The target is 4-carboxymuconolactone decarboxylase from Flavobacteriaceae: MVGEDTFDRGMYVRRTVLGDAHVDRANGNKNEFNTDFQEFISHYAWGEIWTRPGLPKHSRSLITLAMLIPLNKKAEFKMHVKAAFNNGVTKDEIKEVILQSGIYCGLPAANDAMHSAEEVFTDLGIEY

The starting antibody Fv, numbered sequentially along each chain: VH: QVQLVQSGAEVKETGESLNISCKVSGNKSTHFVVSWVRQMPGNGLEWMGRIRVAKSEANYRPSFQGHVTISADKSTSTAYLQWRSLKASDTAMYYCARQILKENEETRENIKTMIWGQGTMVTVSS VL: EIVMTQSPLTLPVTPGAPASISCRSSQSVELLPGISLLDWYLQKPGQSPQLLIYLASKRASGVPDRFSGSGSGTDFTLKISRVEAEDVGVYYCMQGLDGWDFGQGTRLEIK

All structures here are predicted, and every statement about binding is computed from them rather than measured.

What does VH Glu103Trp do in CDR-H3? The modelled interaction gets stronger, and this candidate becomes the current lead. Glutamate rests against Thr90 in a target loop, and tryptophan keeps that contact. A broad, uncharged ring probably covers the spot better than a carboxylate, which is costly to withdraw from water.

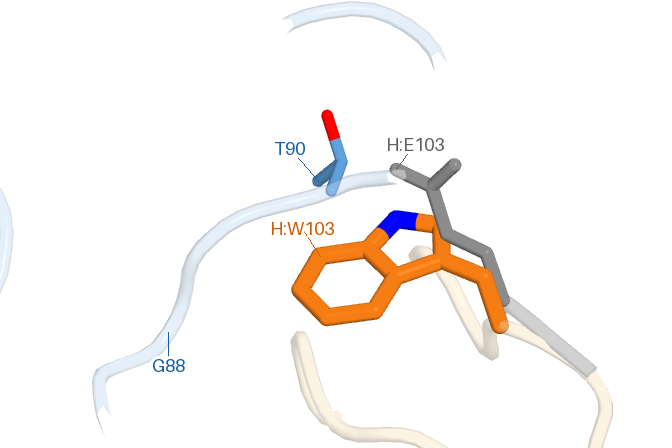
VH Glu103Trp beside target Gly88 and Thr90, with the old side chain in gray, the new one in orange and target residues in blue. Here and below, any dashes link polar atoms that lie close in one sampled model; the text goes by what most predictions agree on, which may be fewer bonds.

How does VL Leu31Trp fare in CDR-L1? The modelled interaction becomes far weaker. Leucine lies against the target's helical Lys82 and shares a backbone hydrogen bond with its Gly19. Tryptophan keeps Lys82 and reaches target Leu124, but the hydrogen bond disappears, as does the contact between VL Ile35 and target Asn86. The bulky ring may disturb how the loop sits.

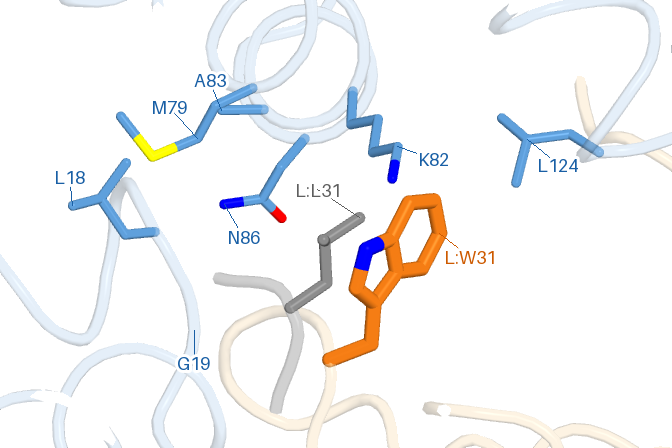
VL Leu31Trp among target residues including Gly19, Lys82, Asn86 and Leu124.

What happens with VH Asn110Arg in CDR-H3? It weakens the modelled interaction. Asparagine only grazes target Phe85 and Val89, whereas arginine leans on Phe85 and hydrogen-bonds to its backbone. However, VH Arg52 now sits near target Lys78, and repulsion between these positive charges may outweigh the gain.

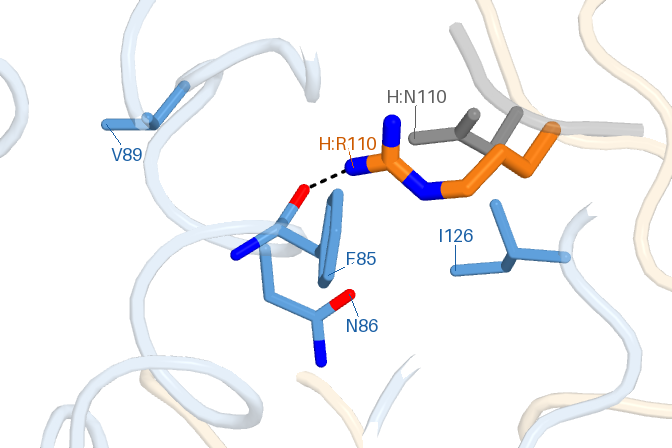
VH Asn110Arg near target Phe85, Asn86, Val89 and Ile126.

And VL Leu31Asn? The modelled interaction is weaker than the current lead's. Asparagine touches target Ala83 in place of leucine's contacts with Lys82 and Gly19. The binder shifts, bringing VH His31, VH Val33 and VL Leu32 against target Thr122, Asp123 and Trp50, respectively. These additions apparently cannot offset what the shorter side chain gives up.

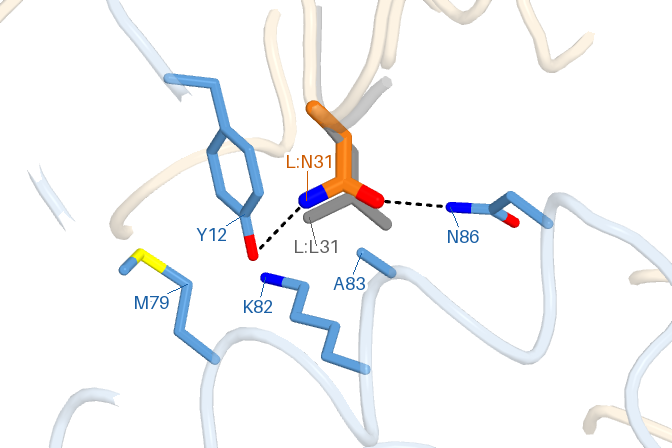
VL Leu31Asn near target Lys82, Ala83 and Asn86, with the old binder overlaid on the new pose.

What comes of VL Pro33Asn, also in CDR-L1? The result is a weaker modelled interaction. Proline nestles against the target stretch from Arg14 to Val17, while asparagine only brushes Tyr12, Thr16 and Asn86. In the shifted pose, VL Leu31 trades target Lys82 for Thr16, and VL Leu32 gains a backbone hydrogen bond with target Tyr12. The rearranged loop may fit less well.

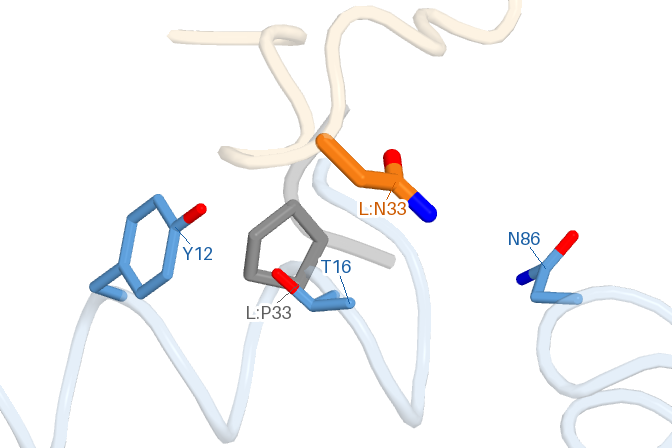
VL Pro33Asn near target Tyr12, Thr16 and Asn86, with the old binder overlaid on the new pose.

How does VL Pro33Leu compare? The modelled interaction stays about the same, so the current lead stands. The binder moves again, and leucine gives up proline's contacts for a faint touch on target Gly47. Those contacts therefore seem dispensable, and the contacts alone do not explain why leucine is tolerated better than asparagine.

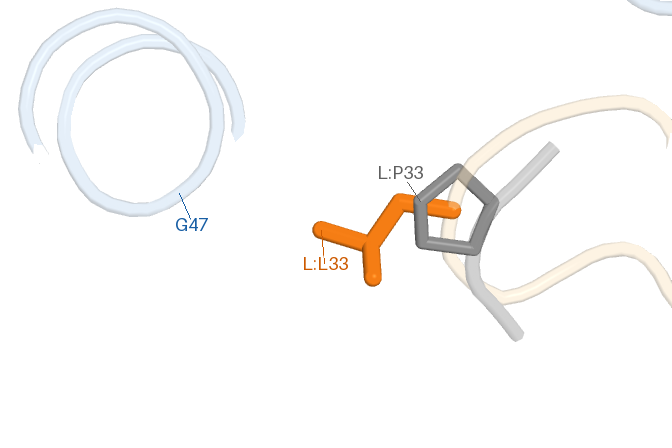
VL Pro33Leu near target Gly47, with the old binder overlaid on the new pose.

What is the effect of VH Leu101Tyr in CDR-H3? The modelled interaction weakens. Both residues press against target Leu124 and Ile126, where a helix gives way to a loop, and both form a backbone-to-backbone hydrogen bond with target Gly125. The pose shifts, however, suggesting that the larger, flat ring suits this hydrophobic patch less well than leucine.

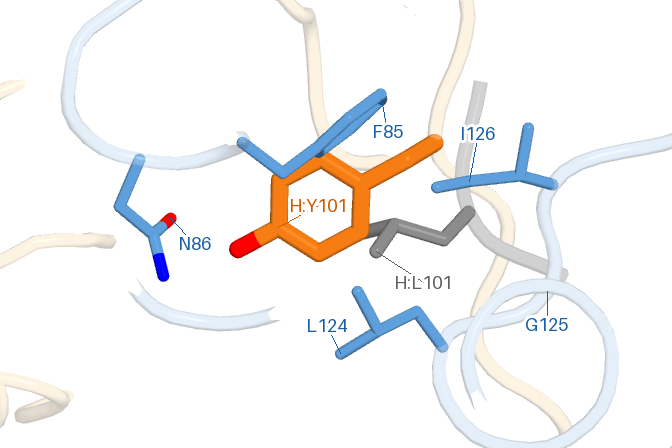
VH Leu101Tyr among target residues including Leu124, Gly125 and Ile126.

What about VH Asn27Gly in CDR-H1? The modelled interaction is essentially unchanged, and the substitution is not kept. Asparagine and glycine each make only glancing contact with Glu127 in the loop at the target's C-terminus, so the asparagine side chain probably contributes little.

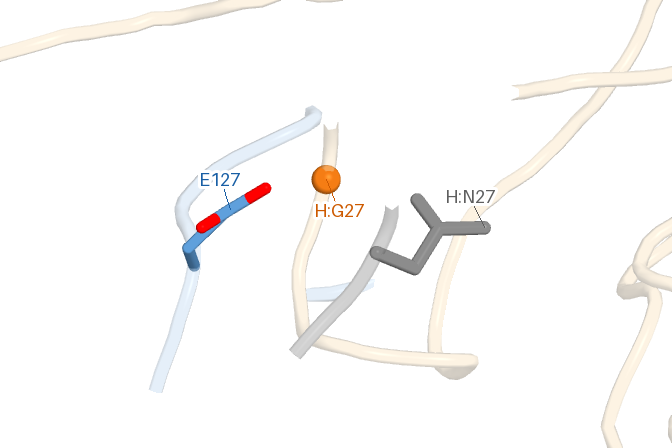
VH Asn27Gly beside target Glu127.

Where does VH Leu101Ser lead? To a weaker modelled interaction. Serine keeps the backbone bond to target Gly125 and hydrogen-bonds to the backbone of Leu124, but loses leucine's packing against Leu124 and Ile126. As the binder shifts, VL Asp98 meets target Ala21 and VH Arg52 approaches the like-charged target Lys78. A polar bond seems a poor exchange for hydrophobic contact here.

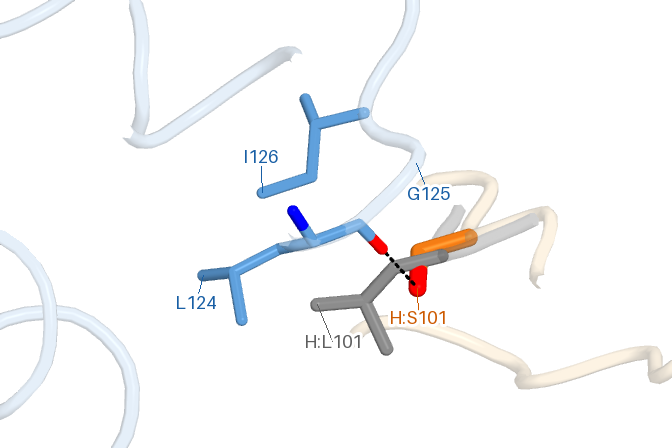
VH Leu101Ser beside target Leu124, Gly125 and Ile126.

How does VH Gln99Lys play out in CDR-H3? The modelled interaction gets weaker. Glutamine both touches target Leu124 and hydrogen-bonds to its backbone, while lysine keeps only the touch. Losing that bond, and placing a charge beside a nonpolar side chain, are the likely costs.

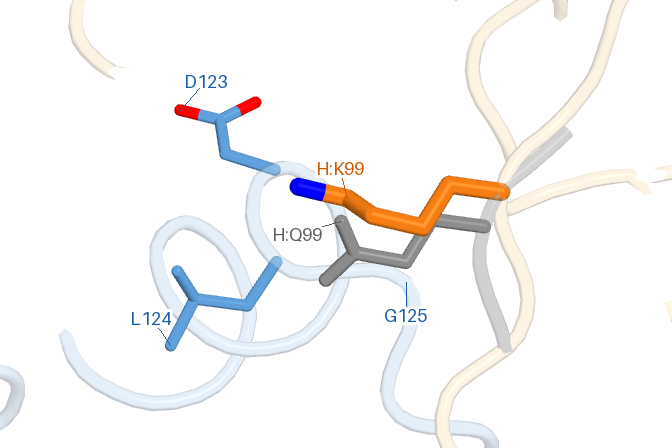
VH Gln99Lys near target Asp123, Leu124 and Gly125.

What does VH Asn27Tyr bring? The modelled interaction strengthens, making this candidate the current lead, with VH Trp103 retained. Tyrosine lies against target Glu127, which asparagine scarcely reaches. Elsewhere, VH His31 meets target Thr122 and VH Asn110 hydrogen-bonds to the backbone of target Val89. Since glycine changes little here, the gain plausibly comes from the ring's added reach and surface.

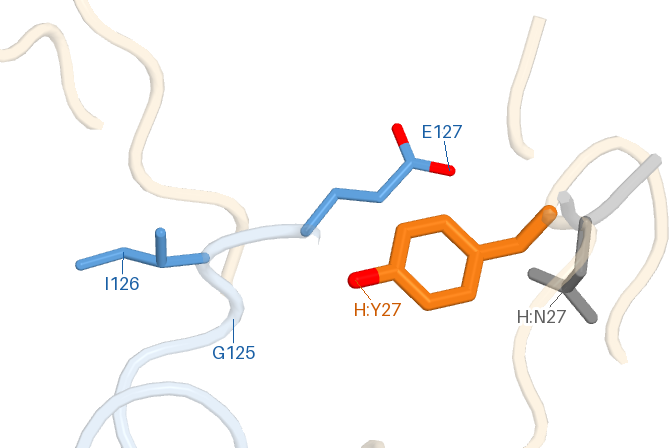
VH Asn27Tyr beside target Gly125, Ile126 and Glu127.

What follows from VL Leu31Gln? The modelled interaction holds roughly steady, and leucine stays. In the current lead, leucine contacts target Met79, Lys82 and Ala83. Glutamine keeps Ala83, rests on Tyr12 and Thr16 with backbone hydrogen bonds to both, and hydrogen-bonds to Asn86. VL Pro33 also meets target Trp50 and Thr51. The new contacts appear to balance the lost ones, so this position need not be hydrophobic.

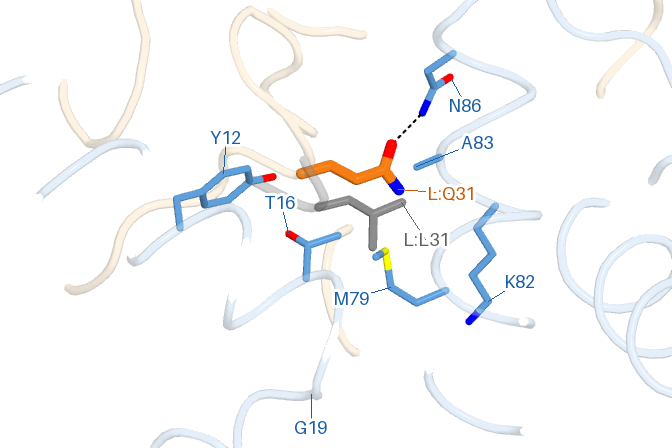
VL Leu31Gln among target residues including Tyr12, Thr16, Lys82, Ala83 and Asn86.

And VL Ile35Gln, further along CDR-L1? A stronger modelled interaction makes this candidate the current lead. Isoleucine sits against target Ala83 and Asn86 near the end of a helix. Glutamine preserves that packing and adds hydrogen bonds to Asn86, Asn87 and the backbone of Ala83. Its amide can both donate and accept such bonds, which likely suits this polar patch.

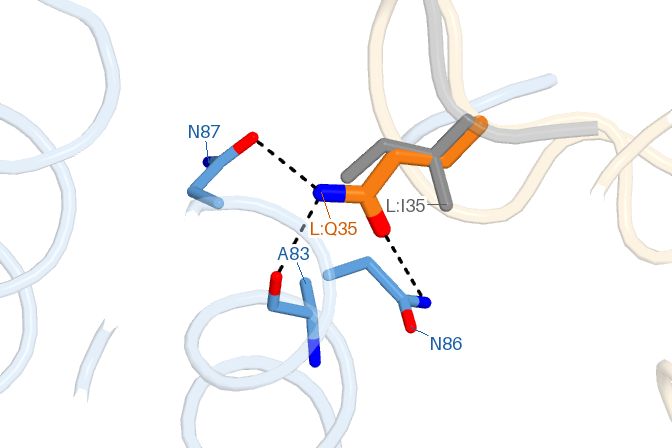
VL Ile35Gln beside target Ala83, Asn86 and Asn87.

What happens with VH Leu101Ala? The modelled interaction gets much weaker. The backbone bond to target Gly125 survives, but a methyl group cannot reproduce leucine's contacts with target Phe85, Leu124 and Ile126. The pose shifts, pulling VH Trp103 off target Gly88 and VH Asn110 off target Phe85, although VL Pro33 gains target Thr16 and Leu18. Leucine thus appears to anchor CDR-H3.

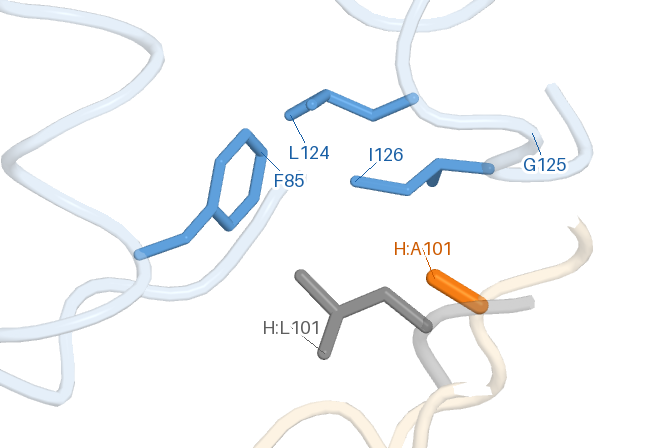
VH Leu101Ala near target Phe85, Leu124, Gly125 and Ile126.

Which design comes out best? It combines VH Asn27Tyr/Glu103Trp with VL Ile35Gln. Its modelled interaction is far stronger than the starting design's, and its interface is predicted with confidence: VH: QVQLVQSGAEVKETGESLNISCKVSGYKSTHFVVSWVRQMPGNGLEWMGRIRVAKSEANYRPSFQGHVTISADKSTSTAYLQWRSLKASDTAMYYCARQILKWNEETRENIKTMIWGQGTMVTVSS VL: EIVMTQSPLTLPVTPGAPASISCRSSQSVELLPGQSLLDWYLQKPGQSPQLLIYLASKRASGVPDRFSGSGSGTDFTLKISRVEAEDVGVYYCMQGLDGWDFGQGTRLEIK

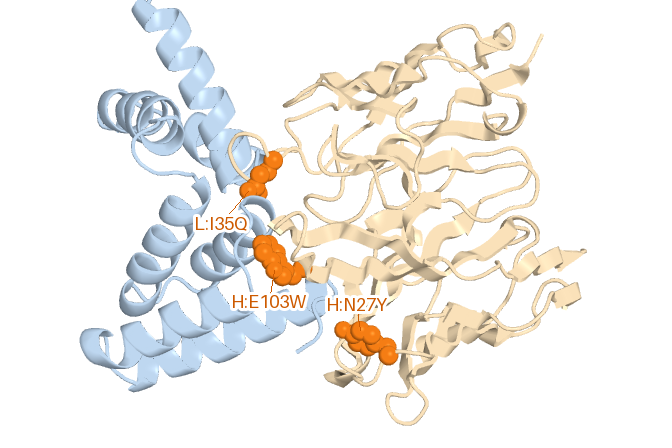
The whole final complex, with the target in pale blue, the binder in pale orange and side chains that differ from the start as orange spheres.

So what does this target want from a binder? The predictions favor a medium-sized aliphatic anchor, VH Leu101, against target Phe85, Leu124 and Ile126, with its backbone bonded to Gly125. They favor neutral amides where the target offers hydrogen bonds: VH Gln99 at the Leu124 backbone, VH Asn110 at the Phe85 and Val89 backbones, and VL Gln35 at Ala83, Asn86 and Asn87. Aromatic rings suit the target's loops, with VH Trp103 on Gly88 and Thr90 and VH Tyr27 on Glu127. The best model also pairs VH Arg52 with target Asp123 in a salt bridge, though no candidate varies that position.

The predictions disfavor shrinking VH Leu101 or replacing it with tyrosine, and placing lysine at VH 99 or arginine at VH 110. In CDR-L1, they accept leucine or glutamine at VL 31 and proline or leucine at VL 33, but argue against asparagine at either position and especially against tryptophan at VL 31.